Scientist: An isoleucine on a target loop lies between two helices of this binder. The target is the sulfur carrier protein ThiS from Actinomycetes, and its partner is an 83-residue minibinder.

Target sequence: MSDTMPDTMPTTVRVNGEERPVTASTTVGDIVHEVTGQNPESGELGLAVALDAAIVPRSRWATTGVHDGAEIEIITAMQGG

Starting binder: SPEDEAELEAIEREIRENMSALTPSMKQAFFREMRKLPAEISVRIYKEALEETKGIEDVNVRQLKAINVMVEKMDKAKAALAQ

In silico complex, binder last:
């Protein structure tokens, strides 16, 4: 490991407390899809997403990028339950 | 107005105490967003979101969808005020 100066580090975020590698082009929508396995455009899923303690409007999920060290919280609820 | 401010505080209390679908951190994030708008607008958005989601049977799904409706409307309202 480099302890003298950091090189370019891979981009990682924390999703519900677990680190996940992401890319420079990863959006909140990508992360929602990866974590939930569901289409974020679906009207059947109760879902809320926060990036760095700010709830991200659903209309911005596809265009909201993430940064190294971002904290993402995802809450889901399923109908029928 | 003072009535709208009082109503906004009551809404925050209702969400804090009764929207169990949200985590404390998301409740705080949501309250922060409501306070970026005039209280009149945030109160109106809350009432609209409840009306739009009242047909949803599951309480947790209803609460999460209502929050998303509110956040979306608040985002549009902030954009409109910035123009």
């Amino acid at each position: 490991m480099s302890d003298t100066m950091p090189d370019t580090m891979p981009t990682t975020v924390r999703v519900n407390g677990e680190e996940r590698p992401v890319t420079a082009s990863t959006t909140v929508g990508d992360i929602v899809h990866e974590v939930t396995g569901q289409n974020p455009e679906s009207g059947e899923l109760g879902l809320a997403v926060a990036l760095d303690a700010a709830i991200v409007p659903r209309s911005r999920w596809a265009t909201t990028g993430v940064h190294d060290g971002a904290e993402i919280e995802i809450i889901t609820a399923m109908q029928g339950g | 107005s003072p009535e709208d401010e009082a109503e906004l505080e009551a809404i925050e209390r209702e969400i804090r105490e009764n929207m169990s679908a949200l985590t404390p951190s998301m409740k705080q994030a949501f309250f922060r967003e409501m306070r970026k708008l005039p209280a009149e607008i945030s109160v109106r958005i809350y009432k609209e979101a409840l009306e739009e989601t009242k047909g949803i049977e599951d309480v947790n799904v209803r609460q999460l969808k209502a929050i998303n409706v509110m956040v979306e409307k608040m985002d549009k309202a902030k954009a409109a005020l910035a123009q």

Colleague: That is the target's Ile55, flanked by binder helices 2 and 4. Every structure and binding change here comes from computation, with no measurement to confirm it.

Scientist: The first step is V71L in helix 4, where valine rests on the target's Ile55 and Pro57. What happens?

Colleague: It is predicted to be tolerated, and the start remains the current lead. Leucine touches the same pair, so its extra carbon apparently adds little.

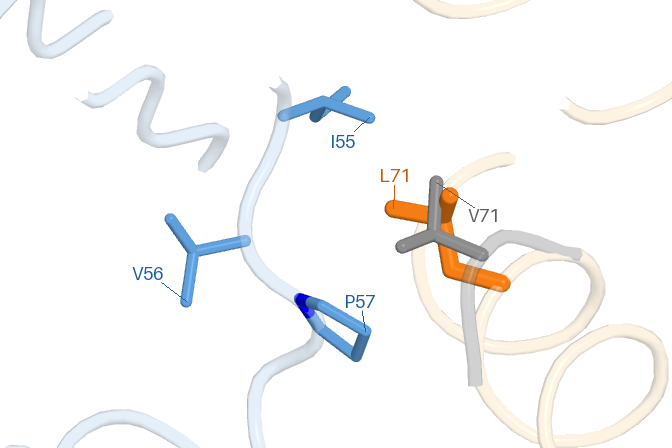
V71L beside target Ile55 and Pro57, with the old side chain gray, the new one orange and target residues blue. Only one of the repeated predictions is pictured each time, with dashes for its possible hydrogen bonds; the text counts only contacts that most of the models share.

Scientist: What about M26F? This helix 2 methionine covers the target's Ala48, Val49, Ala50, Glu73 and Ile75.

Colleague: Predicted affinity is about the same, so methionine stays. The ring trades target Glu73 for Ile55, suggesting that this largely nonpolar patch accepts either hydrophobic shape.

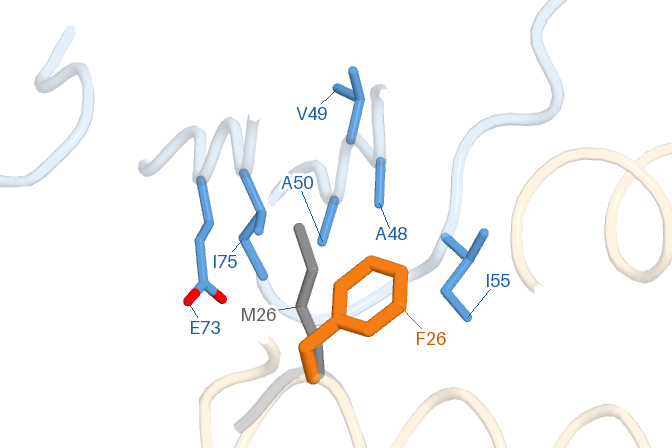
M26F against target Ala48, Val49, Ala50 and Ile75.

Scientist: Glu72 in helix 4 touches target Pro57 and hydrogen-bonds to Ser59's side chain and backbone. How does E72L fare?

Colleague: Computed binding goes down, and the edit is dropped. Leucine only grazes Ser59 and has no side-chain oxygens to accept those bonds, which probably explains the loss.

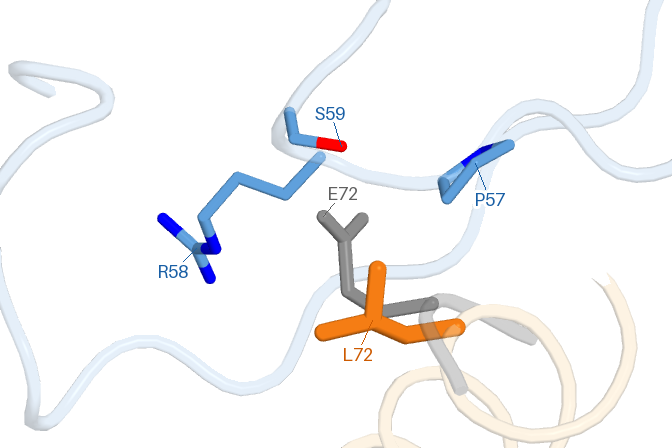
E72L near target Pro57, Arg58 and Ser59.

Scientist: And F30L, where the helix 2 phenylalanine leans on target Ile55?

Colleague: Predicted affinity is higher, making this the current lead. Leucine also leans on Ile55. It may fit more comfortably, but the contacts alone don't explain the gain.

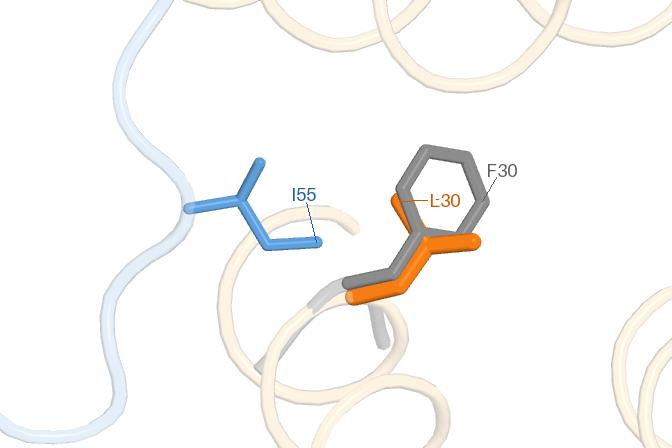
F30L next to target Ile55.

Scientist: Glu33, also in helix 2, has no lasting contact with the target. What does E33Q do?

Colleague: It is predicted to be advantageous and is carried forward. Glutamine lies against target Ala54 and Ile55 and hydrogen-bonds to the Ile55 backbone. Unlike a carboxylate, its neutral amide can donate a hydrogen bond, which may suit this loop.

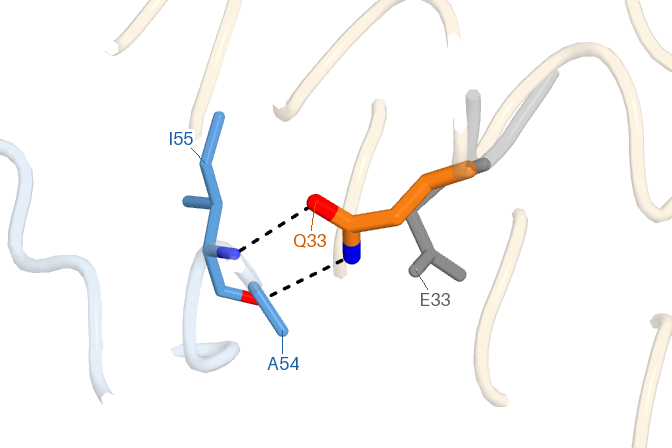
E33Q beside target Ala54 and Ile55.

Scientist: Suppose K36E comes with V71L. Lys36 in helix 2 has no steady target partner, while Val71 meets target Ile55 and Pro57.

Colleague: The pair gives a better predicted binder, and both join the current lead. Glu36 finds no steady partner either, and Leu71 keeps valine's. Binder Asp58 now touches target Gln79, and binder Asn68 moves its hydrogen bond from the backbone of target Leu47 to that of Arg58. V71L was neutral earlier, hinting that the charge reversal matters, but the background has changed, so the credit is uncertain.

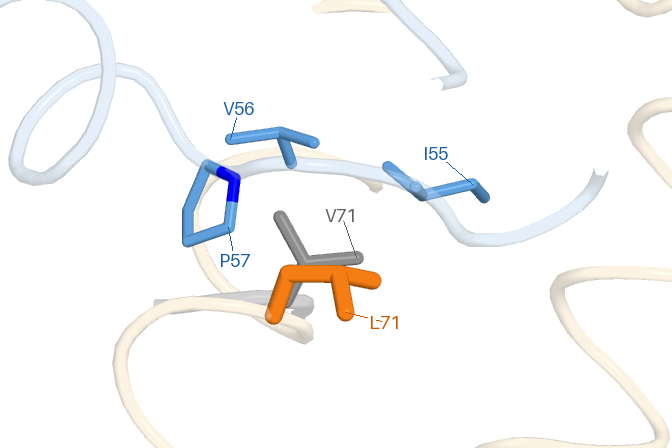
V71L alongside target Ile55, Val56 and Pro57.

Scientist: Take L64Y with E72R. Leu64 in helix 4 nestles among target Gly46, Leu47, Ile75, Thr76 and Ala77, and Glu72 bonds to target Ser59.

Colleague: Together they are predicted to be severely damaging, and neither is kept. No reliable bound arrangement emerges. Tyrosine may crowd the strands, and arginine cannot accept glutamate's hydrogen bonds, but their effects can't be separated.

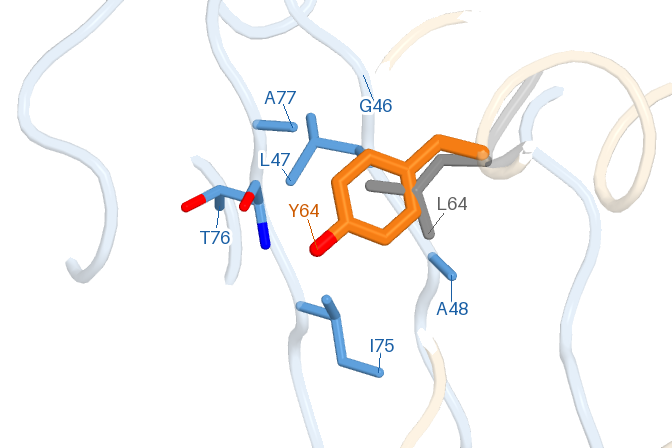
L64Y laid onto the earlier design's pose, near target Gly46, Leu47, Ile75 and Ala77.

Scientist: What of Q33V with E72Y? The old residues hydrogen-bond to target Ile55 and Ser59, respectively.

Colleague: Computed binding falls sharply, so the current lead stands. Neither replacement holds a steady contact with the target. Losing polar anchors on both helices is the likely cause.

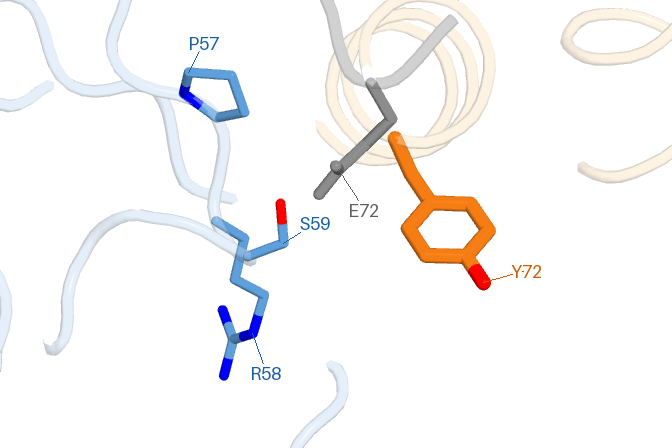
E72Y with target Pro57, Arg58 and Ser59.

Scientist: Asp58, in a binder loop, touches target Gln79 and bonds to the Gly80 backbone. Does D58E matter?

Colleague: Predicted affinity hardly moves, and aspartate stays. The longer glutamate keeps the Gln79 contact without the hydrogen bond, suggesting that bond contributes little.

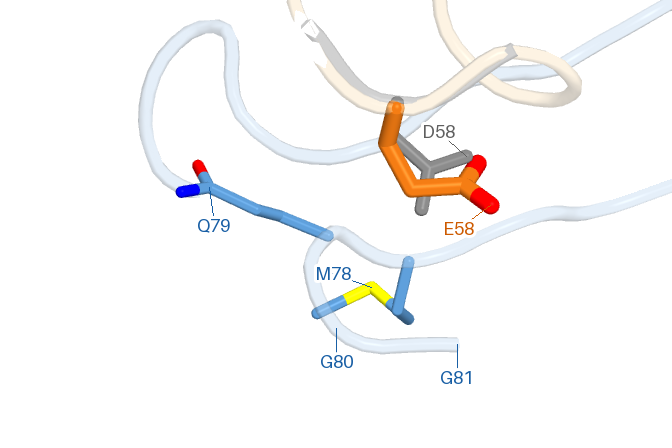
D58E near target Gln79 and Gly80.

Scientist: The next step combines L22V and A29L. The binder's loop residue Leu22 brushes target Ile75, and Ala29 in helix 2 sits against target Ile55.

Colleague: That is a much poorer predicted binder, and it is set aside. The binder shifts, with Val22 on target Met78 and Leu29 on target Ile55 and Ile75. Despite new hydrogen bonds to the target backbone, binder Thr23 loses target Glu73 and Ile75. Extra bulk at position 29 may force the move, though either edit could contribute.

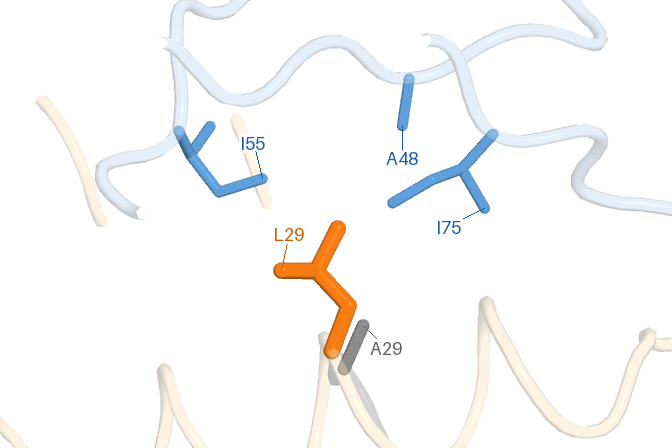
A29L near target Ala48, Ile55 and Ile75, with the old binder laid onto the new pose.

Scientist: How about N68S with E72R? In helix 4, Asn68 bonds to the backbone of target Arg58, and Glu72 to the neighboring Ser59.

Colleague: Predicted affinity is far lower, so both are discarded. The complex is too uncertain for contacts to be read. Serine may be too short, and arginine may be repelled by target Arg58 and Arg60.

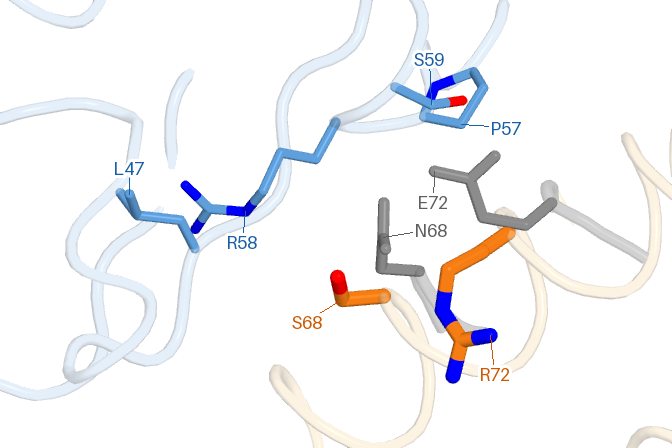
N68S and E72R with target Leu47, Pro57, Arg58 and Ser59.

Scientist: And L64T with L71Y? Leu64 spans the target strands carrying Leu47 and Ile75, while Leu71 covers target Ile55 and Pro57.

Colleague: Computed binding goes down steeply, and both leucines stay. Thr64 reaches only target Gly46 and Leu47, Tyr71 only Ile55, and binder Thr23 again loses its partners. Both sites probably prefer aliphatic side chains, although neither edit is isolated.

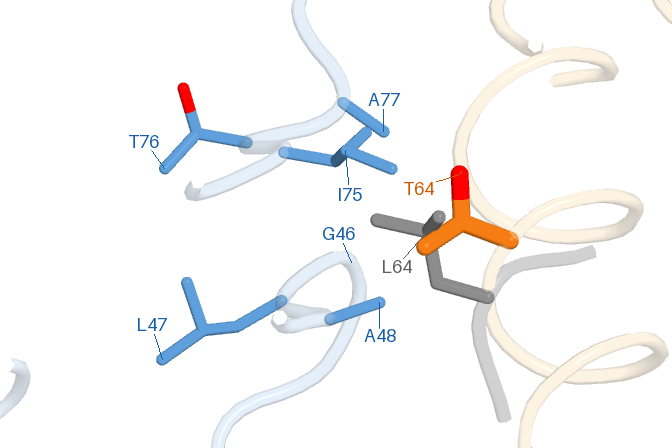
L64T among target Gly46, Leu47, Ile75 and Ala77.

Scientist: L30F puts phenylalanine back where leucine touches target Ile55. What follows?

Colleague: It is predicted to be damaging, so leucine remains. The ring still meets Ile55, but binder Met26 and Ala29 no longer do, and binder Glu72 loses a bond to target Ser59. The smaller residue may let its neighbors settle around Ile55.

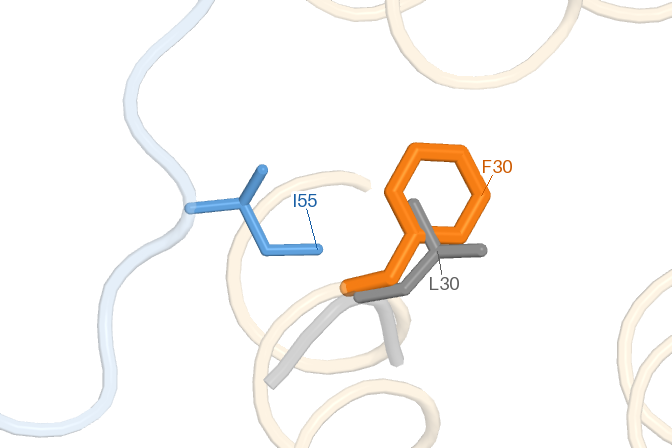
L30F next to target Ile55.

Scientist: Asp75 in helix 4 now only skims target Pro57 and Arg60. What does D75L bring?

Colleague: Computed binding is essentially unchanged, and the edit isn't adopted. Leucine lies against Arg60, so a negative charge seems unnecessary here.

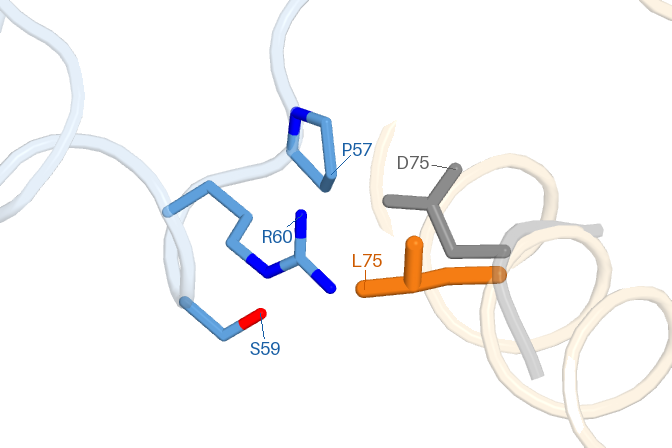
D75L near target Pro57, Ser59 and Arg60.

Scientist: And N68E, replacing the asparagine bonded to the backbone of target Arg58?

Colleague: That is predicted to be tolerated, without displacing the current lead. Glutamate forms a salt bridge with Arg58, while binder Leu64 loses target Leu47 and binder Ile67 loses target Ile55. Gains and losses may cancel.

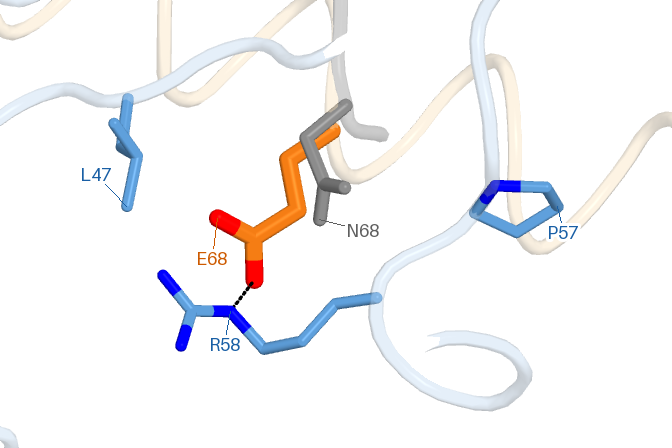
N68E beside target Leu47, Pro57 and Arg58.

Scientist: Val61 in helix 4 lies against target Ala77, Met78 and Gln79. How does V61E do?

Colleague: Predicted affinity is lower, so valine is retained. Glutamate makes only glancing contact with target Gly46 and Ala77, and binder Asp58 loses target Gln79 and Gly80. A charge probably suits this mostly nonpolar spot poorly.

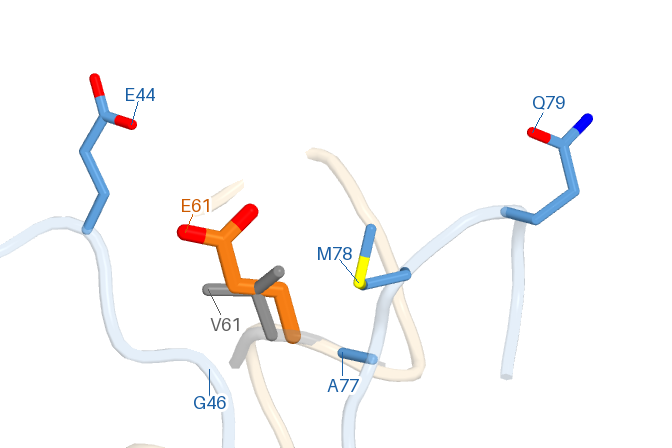
V61E near target Gly46, Ala77, Met78 and Gln79.

Scientist: Consider A29T with D58H. Ala29 touches target Ile55, and Asp58 meets target Gln79 and Gly80.

Colleague: This is a far poorer predicted binder, and neither edit is kept. Thr29 moves to target Ala53, and His58 retains only Gln79. Binder Thr23 and Arg32 lose their hydrogen bonds to target Glu73 and Ala53, respectively. Position 29 may have little room, but both of its enlargements come with a second edit.

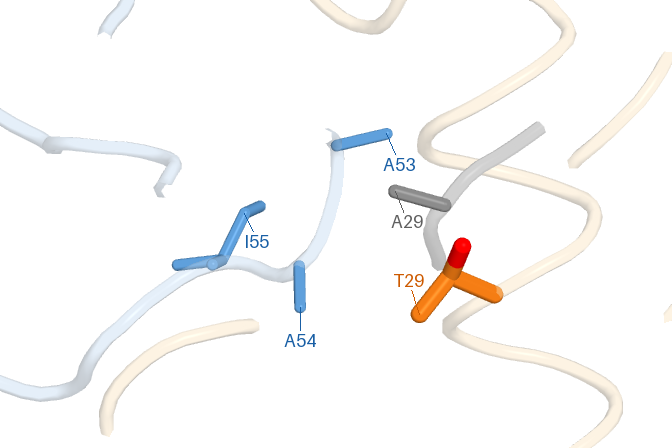
A29T beside target Ala53, Ala54 and Ile55.

Scientist: Which design comes out best overall?

Colleague: The one carrying F30L, E33Q, K36E and V71L. Its predicted binding is far better than the start's, and its interface is modelled with confidence.

Final binder: SPEDEAELEAIEREIRENMSALTPSMKQALFRQMRELPAEISVRIYKEALEETKGIEDVNVRQLKAINVMLEKMDKAKAALAQ

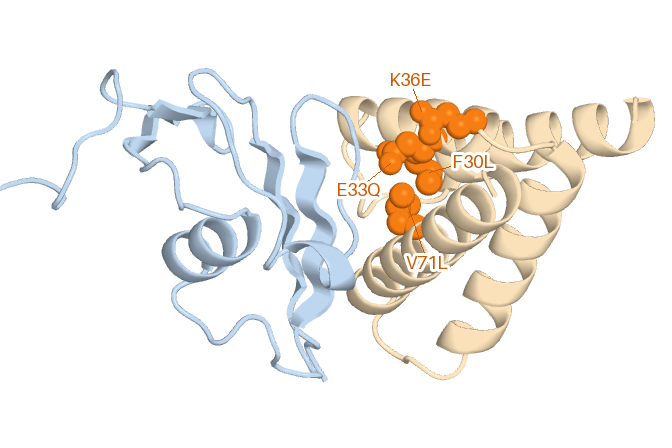
The whole final complex, with the target pale blue, the binder pale orange and side chains that differ from the start as orange spheres.

Scientist: So what does this target want from a binder?

Colleague: The predictions favor nonpolar cover for the target's strands: methionine or phenylalanine at binder position 26, valine at 61 and leucine at 64. Around target Ile55, they favor compact packing from the binder's Ala29, Leu30 and an aliphatic residue at 71.

They also favor hydrogen bonds around that core, from binder Thr23 and Ser25 to target Glu73, from binder Gln33 to the target's Ile55 backbone, and from binder Glu72 to target Ser59. Binder positions 58, 68 and 75 allow some variation, and the role of binder Glu36 is unexplained.

For predicted affinity, avoid replacing the binder's Glu72, putting glutamate at 61 or restoring the ring at 30. On the weaker evidence of paired edits, also avoid enlarging its Ala29 or swapping its Leu64 for something bulkier or more polar.